Building a binder for an Enterobacterales lipoprotein, one substitution at a time

The target is a lipoprotein from Enterobacterales, and the sequence shown may be one domain of it. The binder is a minibinder of 70 residues.

Target sequence: MRRVLITFGLTLGLSACSSLSDPPQFSASGYIADSGVVRLWRQDNAQQQPQVLMSVYSPYFGGNTRVTFYEYQNGILREIRRNDLGATPQSVQLRFDEQGQVSFMQRQLASRRESLSADDIAVYQLEAKRILELSRVLRAGDVRLIQGRWQDGMLTTCAGKTLRLNLDDNSQAWLTTRGEKNTQPLGVAWLDSSEGQQLLLVANQDFCRWEPQAGSL

Starting binder sequence: QKKLTFREAFSILEELLFQAGDSDDDDDDDDDDDDDKDIIIELIIIAERYPDDPEILEFALSILRLILAR

In silico complex, binder last:
Amino acid sequence: MRRVLITFGLTLGLSACSSLSDPPQFSASGYIADSGVVRLWRQDNAQQQPQVLMSVYSPYFGGNTRVTFYEYQNGILREIRRNDLGATPQSVQLRFDEQGQVSFMQRQLASRRESLSADDIAVYQLEAKRILELSRVLRAGDVRLIQGRWQDGMLTTCAGKTLRLNLDDNSQAWLTTRGEKNTQPLGVAWLDSSEGQQLLLVANQDFCRWEPQAGSL
Amino acid sequence: QKKLTFREAFSILEELLFQAGDSDDDDDDDDDDDDDKDIIIELIIIAERYPDDPEILEFALSILRLILAR
């Protein structure tokens, strides 16, 4: 006669302790700002400290696309590089020592160089602190930036997944009408979260060819 | 396989913008035309390497327009 011992009920503690995981080292998110939209990418190091943040500000009306890199060493902000793209390009570079003091500053305008005022630098530092905290909050809230292509009534993510966005009727009609006027797919960016899906940006360009990936910042 | 990161590509364009500003500020040197030629060549190389990257292309074209306007 074979007797089978049944073990039960003692695994409750073990199954409960495995639900937590480390946050992703690479994340994409975004938000609507006062006069445009922001797309935001974050790369952490192996110690889960920030290594690089890349923000792309896209204004609604007039003005330049603005690309900003925030670079860290051991979780300490070491460099800010901002570029205004367009007819009058500008470049700002700020470097900081380990104590957070400015060690280098430069603003390159179309025809001249300028230093930054103490107030200008303070604004950049405040913005860097705010964008870093916002990147943490957006990641914790699972607010995910997804980019893709719209063509022939179909939305395809940059990863190749076909899906439908749950857009309001006006957004749907506008996107369909704009897609019919183009022989090329439209670039589309949206936020996906527990609150639903929010259209962020539509453009006559292929966001998927430019999309940051882990290690590409 | 040797694709630059976005930071590296933008760092090259930032340096080219800086060099263009130097070329514009100093006209006592006979080498100004040669400096602009070198900048233009580098801008073309970047534009050809990243033809589908609209921000990189926009930045490169912005610098090129700056040089050609003077």

The site is mostly the face of a β-sheet. Target Val52, Met54, Val67 and Phe69 give it a greasy patch, Glu71, Arg81 and Arg113 add charge, and Asn83, Gln106 and Gln108 are polar. Loops carrying Leu85, Gly86, Pro89 and Leu217 border it, as does a short helix with Arg209 and Trp210. The binder lays two helices here: helix 1 (Phe6 to Asp22 at the interface) and helix 3 (Pro54 to Leu66). All structures and binding outcomes below come from a structure prediction model, not from experiments. Each design is built on the incumbent, the best design so far, and is compared with it.

Problem: The first design carries Arg7→Asn, near the start of helix 1. Arg7 pairs its charge with target Glu71, lies against Val52, Phe69 and Leu217, and hydrogen-bonds with Arg81 and Leu217. Can a short, neutral side chain replace it?

Solution: This design is expected to be a weaker binder, so the starting design remains the incumbent. The model does not place Asn7 reliably, so its new contacts cannot be read. Loss of the positive charge facing Glu71 is a plausible cause.

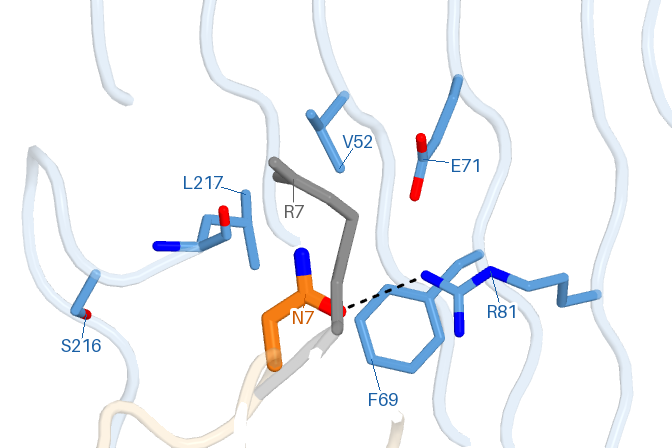
Arg7→Asn in close-up, with the old side chain in gray, the new one in orange, and target Val52, Phe69, Glu71, Arg81, Ser216 and Leu217 in blue. These views use one predicted model apiece and draw its polar contacts as dashes; the discussion ignores those that don't recur across predictions.

Problem: Next comes Asp22→Lys + Asp25→Tyr, at the far end of helix 1. Asp22 forms a salt bridge with target Arg113, while Asp25 only grazes Ser111. What follows from reversing one charge and adding an aromatic ring?

Solution: The pair is expected to be a weaker binder, and the incumbent stays. Neither new residue is confidently placed. Lys22 would bring a positive charge towards Arg113, which probably hurts, but the two effects cannot be separated.

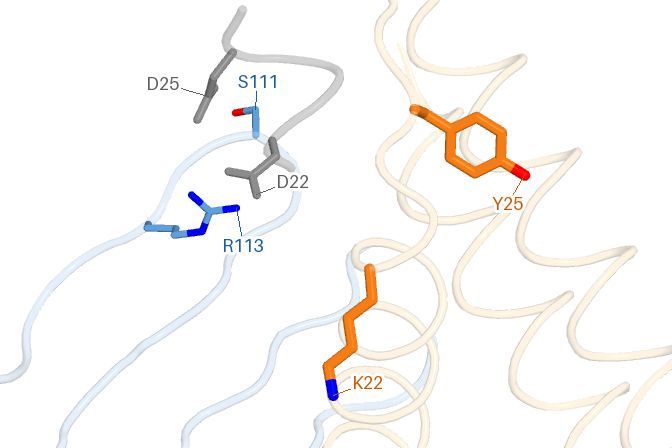
Asp22→Lys and Asp25→Tyr, laid onto the earlier design's pose, with target Ser111 and Arg113.

Problem: This design combines Ser11→Arg + Glu55→Phe. Ser11, on helix 1, makes only slight contact with target Arg81. Glu55, on helix 3, has a salt bridge to Arg39 and touches Leu85. Is that salt bridge worth giving up?

Solution: The design is expected to be a stronger binder and becomes the new incumbent. Phe55 now rests against Val56, Thr65, Leu85 and Trp210, and Arg11 forms a salt bridge with Glu71 despite sitting near the like-charged Arg81. Added hydrophobic contact and a new charge pair may both help; their shares are unknown.

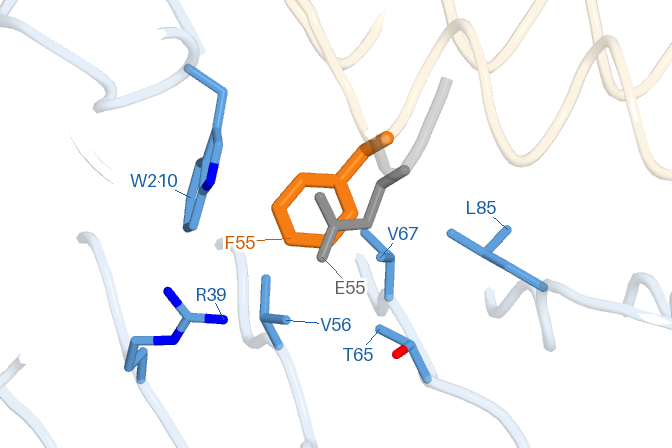
Glu55→Phe in close-up, with target Arg39, Val56, Thr65, Val67, Leu85 and Trp210.

Problem: Arg7→Asn returns, now with Arg11 and Phe55 in place. Arg7 still has its salt bridge to target Glu71 and its contacts with Val52, Phe69, Arg81 and Leu217. Does the new background change the answer?

Solution: Predicted binding is about the same this time, and the incumbent is kept. Asn7 touches Phe69 and hydrogen-bonds to Glu71 and Arg81, while Phe6 loses its contact with Phe69. The new polar bonds may partly offset the missing charge, which Arg11 now also supplies near Glu71.

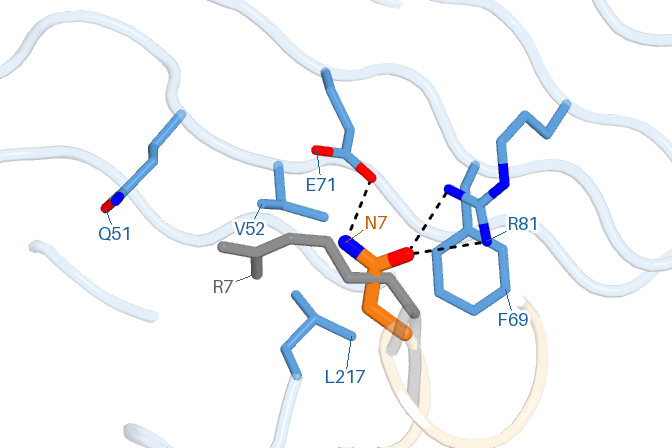
Arg7→Asn in close-up, with target Gln51, Val52, Phe69, Glu71, Arg81 and Leu217.

Problem: Phe59→Lys changes the middle of helix 3, where Phe59 lies against target Asn83 and Leu85. Could a long, charged chain do better beside these strands and loops?

Solution: It is expected to be a far weaker binder, and the incumbent holds. Yet Lys59 gains hydrogen bonds, to the side chains of Asn83 and Ser91 and to the backbone of Asp84 and Gln90. Those bonds evidently do not make up, in the model, for swapping an aromatic ring for a charge, which is costly to strip of water.

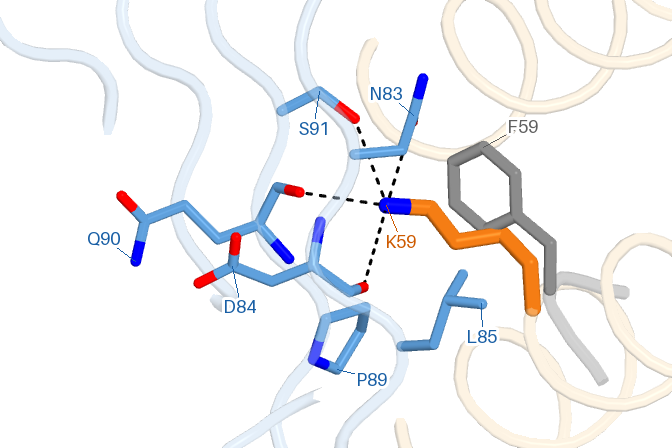
Phe59→Lys in close-up, with target Asn83, Asp84, Leu85, Pro89, Gln90 and Ser91.

Problem: Phe10→Glu is made on helix 1, where Phe10 sits on target Val67, Phe69 and Asn83. What does an acidic side chain do here?

Solution: The design is expected to be a far weaker binder and is set aside. Glu10 has no reliable placement. A negative charge is a poor match for Val67 and Phe69, which is the likely reason.

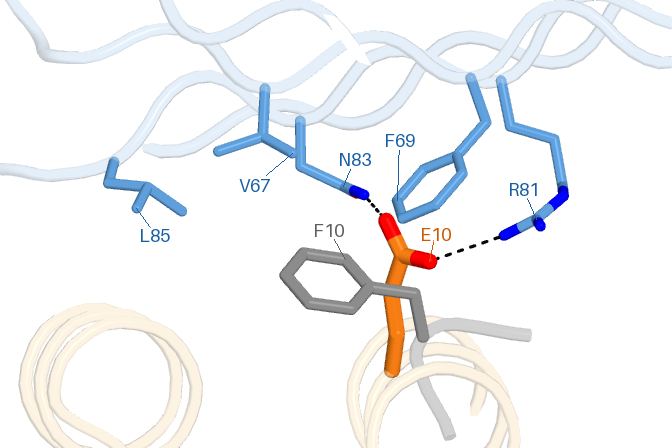
Phe10→Glu in close-up, with target Val67, Phe69, Arg81, Asn83 and Leu85.

Problem: Ser62→Gly trims helix 3 where it meets a target loop. The Ser62 side chain hydrogen-bonds to the backbone of Gly86 and touches Pro89. Is that bond needed?

Solution: Apparently not: the design is expected to be a stronger binder and becomes the incumbent. Gly62 itself makes only faint contact with Gly86, Ala87 and Pro89, but its neighbors gain, Glu58 against Gly86 and Phe59 against Pro89. A smaller residue may leave room for them.

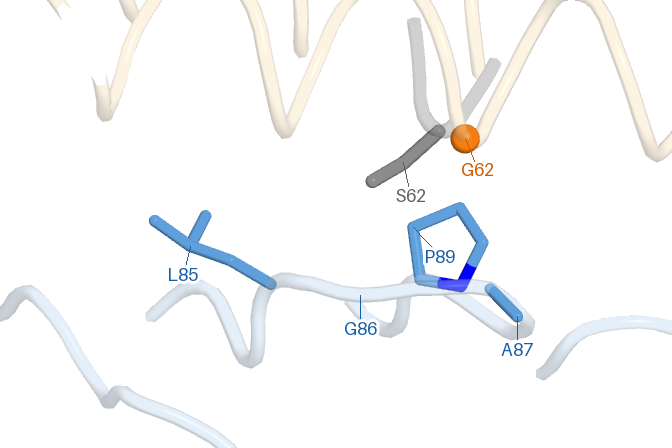
Ser62→Gly in close-up, with target Leu85, Gly86, Ala87 and Pro89.

Problem: Gly62→Ala puts a single methyl group back at that position, where Gly62 only skims Gly86, Ala87 and Pro89. Does so small an addition matter?

Solution: It does in the model, which expects a weaker binder, so Gly62 stays. Ala62 touches Pro89, but Glu58 loses Gly86 and Phe59 loses Pro89. This fits the idea that space is tight here.

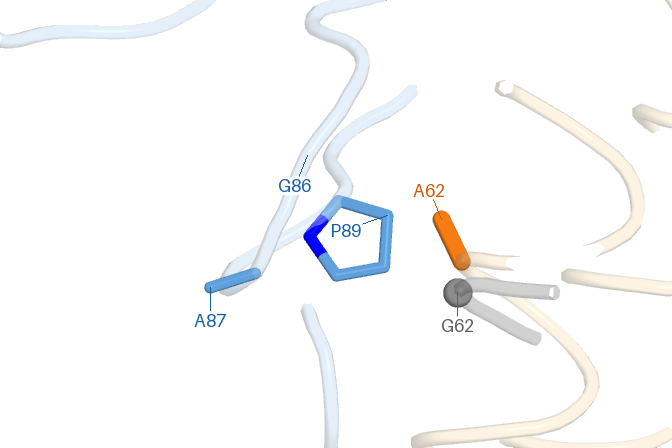
Gly62→Ala in close-up, with target Gly86, Ala87 and Pro89.

Problem: Arg7→Asn + Phe18→Ala alters helix 1 twice. Arg7 holds its usual contacts around target Glu71; Phe18 covers Gln93, Gln106 and Gln108, and its backbone hydrogen-bonds to Arg113. Can both side chains be cut down together?

Solution: Predicted binding is about the same, and the incumbent stands. Asn7 hydrogen-bonds to Glu71 and Arg81 and keeps its backbone bond with Leu217, while Ala18 hardly contacts the target. The contacts do not explain why losing the ring costs so little here.

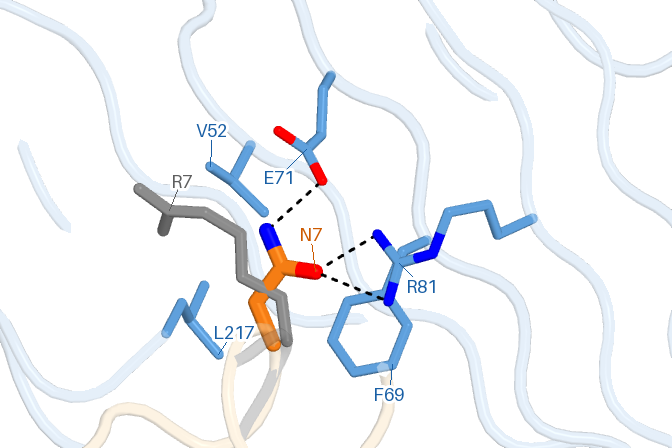
Arg7→Asn in close-up, with target Val52, Phe69, Glu71, Arg81 and Leu217.

Problem: Phe18→Trp + Asp22→Asn enlarges one aromatic residue and neutralizes an acid one helical turn on. Phe18 covers target Gln93, Gln106 and Gln108; Asp22 has its salt bridge with Arg113. Does the trade pay?

Solution: The design is expected to bind about equally well, so nothing is carried forward. Trp18 lies on Gln106, Gln108 and Arg113, and Asn22 hydrogen-bonds to Arg113. Extra aromatic contact may balance the lost charge pairing, though the pair cannot show this.

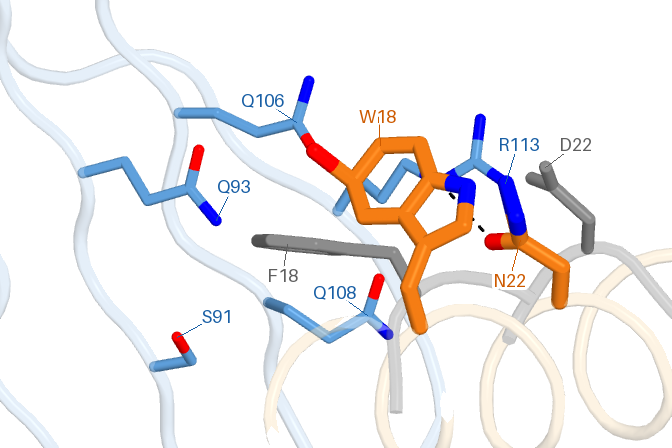
Phe18→Trp and Asp22→Asn in close-up, with target Ser91, Gln93, Gln106, Gln108 and Arg113.

Problem: Glu14→Leu + Asp22→Gln removes two acids from helix 1. Glu14 forms a salt bridge with target Arg81 and hydrogen bonds to Asn83 and Gln93; Asp22 pairs with Arg113. Can the helix spare both?

Solution: It is expected to be a far weaker binder, and the incumbent remains. Neither new residue is placed with confidence. Losing two negative charges opposite two arginines is a reasonable explanation, with no way to divide the blame.

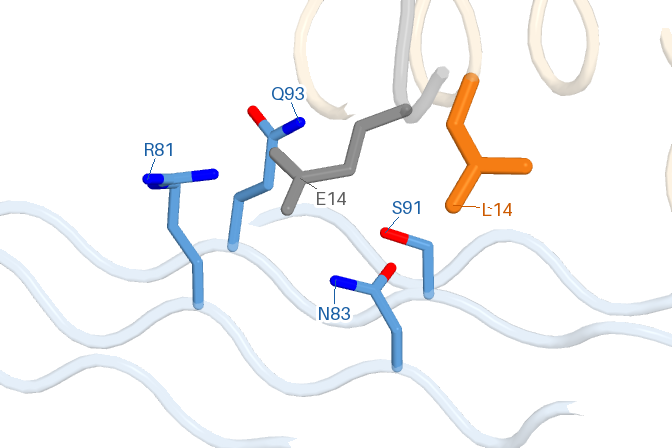
Glu14→Leu, laid onto the earlier design's pose, with target Arg81, Asn83, Ser91 and Gln93.

Problem: Pro54→Lys + Phe59→Ile changes helix 3 at its start and middle. Pro54 touches target Gln205 and Trp210; Phe59 touches Asn83, Leu85 and Pro89. Will a branched aliphatic residue serve in place of the ring?

Solution: The pair is expected to be a far weaker binder and is dropped. Neither residue has a dependable position. Ile59 stays hydrophobic but is smaller and not aromatic, which may matter; Lys54 may be equally to blame.

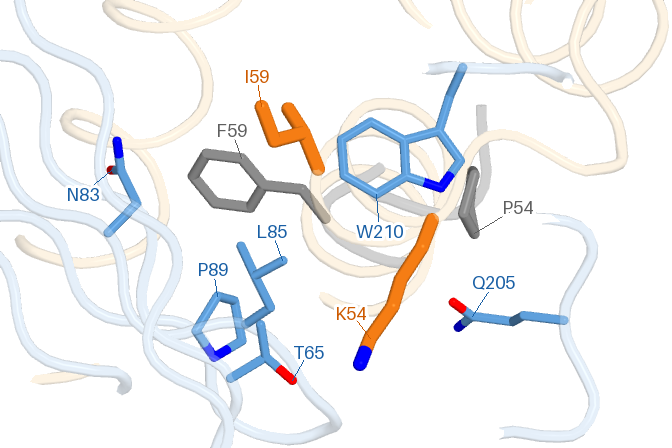
Phe59→Ile and Pro54→Lys, laid onto the earlier design's pose, with target Thr65, Asn83, Leu85, Pro89, Gln205 and Trp210.

Problem: Arg7→Lys keeps the positive charge at position 7. Arg7 pairs with target Glu71, touches Val52, Phe69 and Leu217, and its backbone bonds with Arg81 and Leu217. Is charge alone enough?

Solution: Seemingly not, since this is expected to be a far weaker binder; Arg7 stays. Lys7 retains the salt bridge and touches Phe69, Glu71 and Leu217, but contact with Val52 and the hydrogen bonds to Arg81 and Leu217 are gone. The contacts do not fully account for so large a drop, given that Asn7 sometimes fared better.

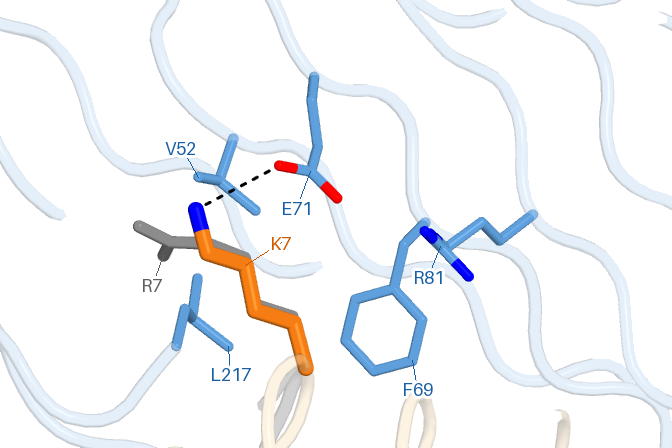
Arg7→Lys in close-up, with target Val52, Phe69, Glu71, Arg81 and Leu217.

Problem: Phe6→Met replaces a ring at the start of helix 1 with a flexible chain. Phe6 touches target Met54, Phe69, Trp210, Pro212, Ser216 and Leu217, and its backbone bonds with those of Ser216 and Leu217. Is the ring essential?

Solution: The design is expected to be a stronger binder and is the new incumbent. Met6 keeps both backbone bonds and touches Met54, Phe69, Pro212 and Leu217, but not Trp210. Fewer contacts do not explain a gain; a flexible hydrophobic chain may simply suit this patch.

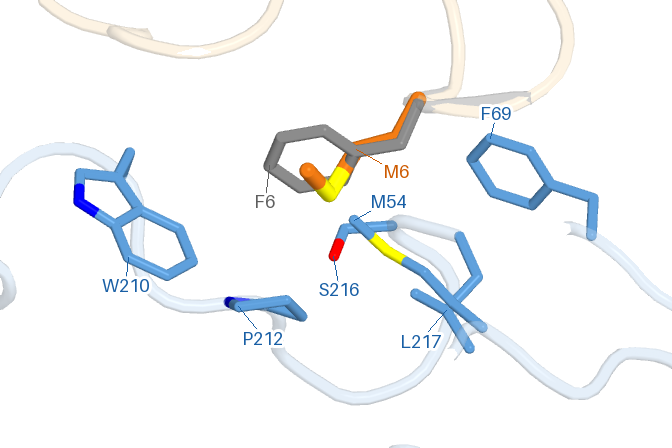
Phe6→Met in close-up, with target Met54, Phe69, Trp210, Pro212, Ser216 and Leu217.

Problem: Arg7→Asn + Asp24→Ala tests position 7 beside Met6. Arg7 has its full set of contacts around target Glu71, and Asp24 only brushes Ser111. Does Asn7 still hold its own?

Solution: Here the design is expected to be a far weaker binder, and the incumbent is retained. Asn7 hydrogen-bonds to Glu71 and Arg81, but the whole pose shifts: Met6 loses Pro212 and its bond with Leu217, and Glu58 comes near the like-charged Asp206. Which substitution causes the shift is unclear.

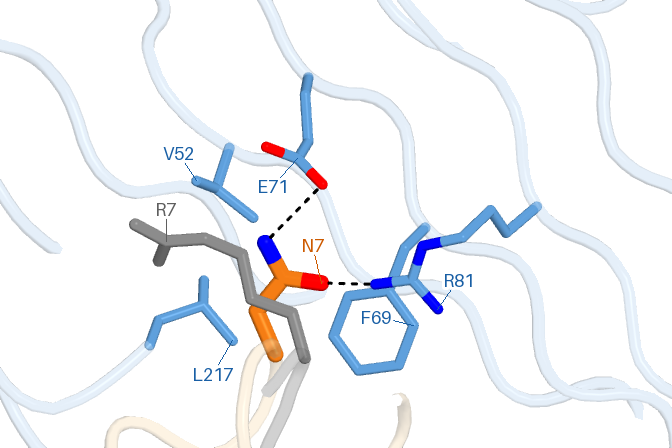
Arg7→Asn in close-up, with target Val52, Phe69, Glu71, Arg81 and Leu217.

Problem: Leu17→Phe enlarges a hydrophobic residue on helix 1 that rests on target Pro89, Gln90 and Gln108. Does a ring find more to hold?

Solution: It finds more contact but no clear benefit: predicted binding is about the same, and Leu17 stays. Phe17 adds Ser91 and Leu109, while Arg11 drifts near the like-charged Arg95, which may cancel the gain.

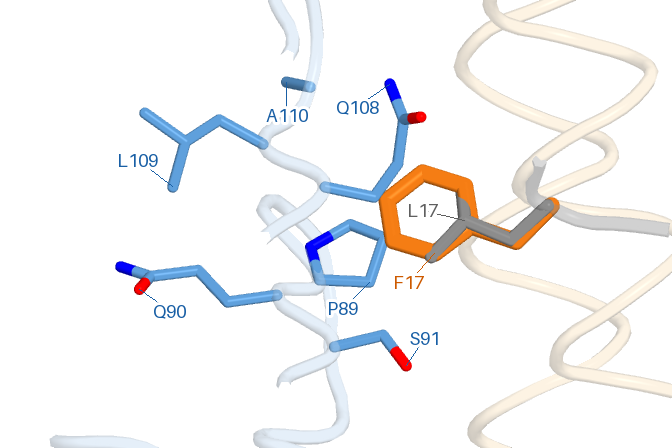
Leu17→Phe in close-up, with target Pro89, Gln90, Ser91, Gln108, Leu109 and Ala110.

Problem: Phe18→Ala is now made alone. Phe18 covers target Gln93, Gln106 and Gln108, with a backbone hydrogen bond to Arg113. What is the ring worth by itself?

Solution: The design is expected to be a weaker binder, and the incumbent is unchanged. Ala18 touches only Gln108, so lost contact area is the likely reason.

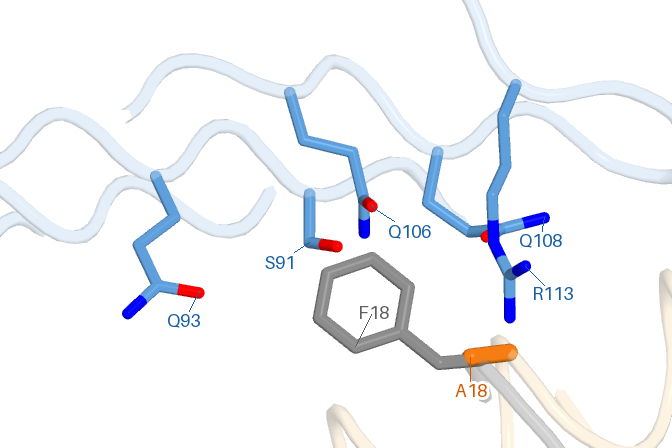
Phe18→Ala in close-up, with target Ser91, Gln93, Gln106, Gln108 and Arg113.

The best design overall is therefore the incumbent carrying Phe6→Met, Ser11→Arg, Glu55→Phe and Ser62→Gly. It is expected to be a far stronger binder than the starting design, though whether it binds in reality is unknown.

Final binder sequence: QKKLTMREAFRILEELLFQAGDSDDDDDDDDDDDDDKDIIIELIIIAERYPDDPFILEFALGILRLILAR

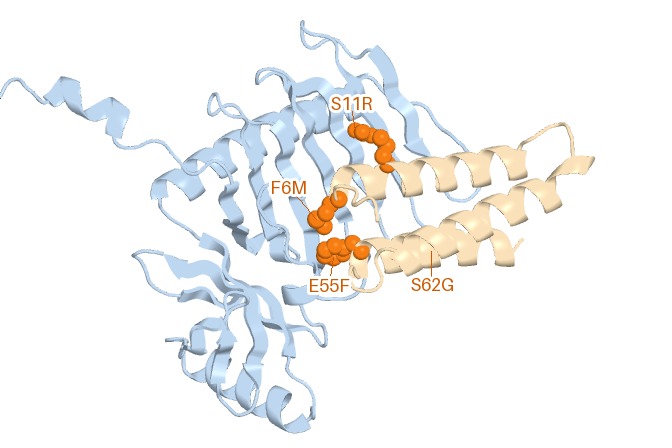
The whole final complex, with the target in pale blue, the binder in pale orange, and the side chains that differ from the start as orange spheres.

What does this target want from a binder? The predictions favor hydrophobic side chains over its greasy patches: Met at 6, and Phe at 10, where Glu fails badly. Phe55 arrived together with Arg11, so its own value is likely but unproven. Phe59 looks important, since Lys is far worse there, and Ile is too, though alongside another change. An aromatic residue suits position 18, while Leu and Phe serve about equally at 17. Charge should oppose charge: Arg7 and Arg11 face target Glu71, Glu14 faces Arg81, and Asp22 faces Arg113, although the evidence at 11, 14 and 22 comes only from paired substitutions. Arg is the safest choice at 7, because Lys is much worse and Asn varies with its surroundings. Position 62 favors Gly, with no side chain to crowd the loop at Gly86 and Pro89. The things to avoid are charges set against the hydrophobic patches, added bulk at 62, and the assumption that more hydrogen bonds or contacts always mean stronger predicted binding.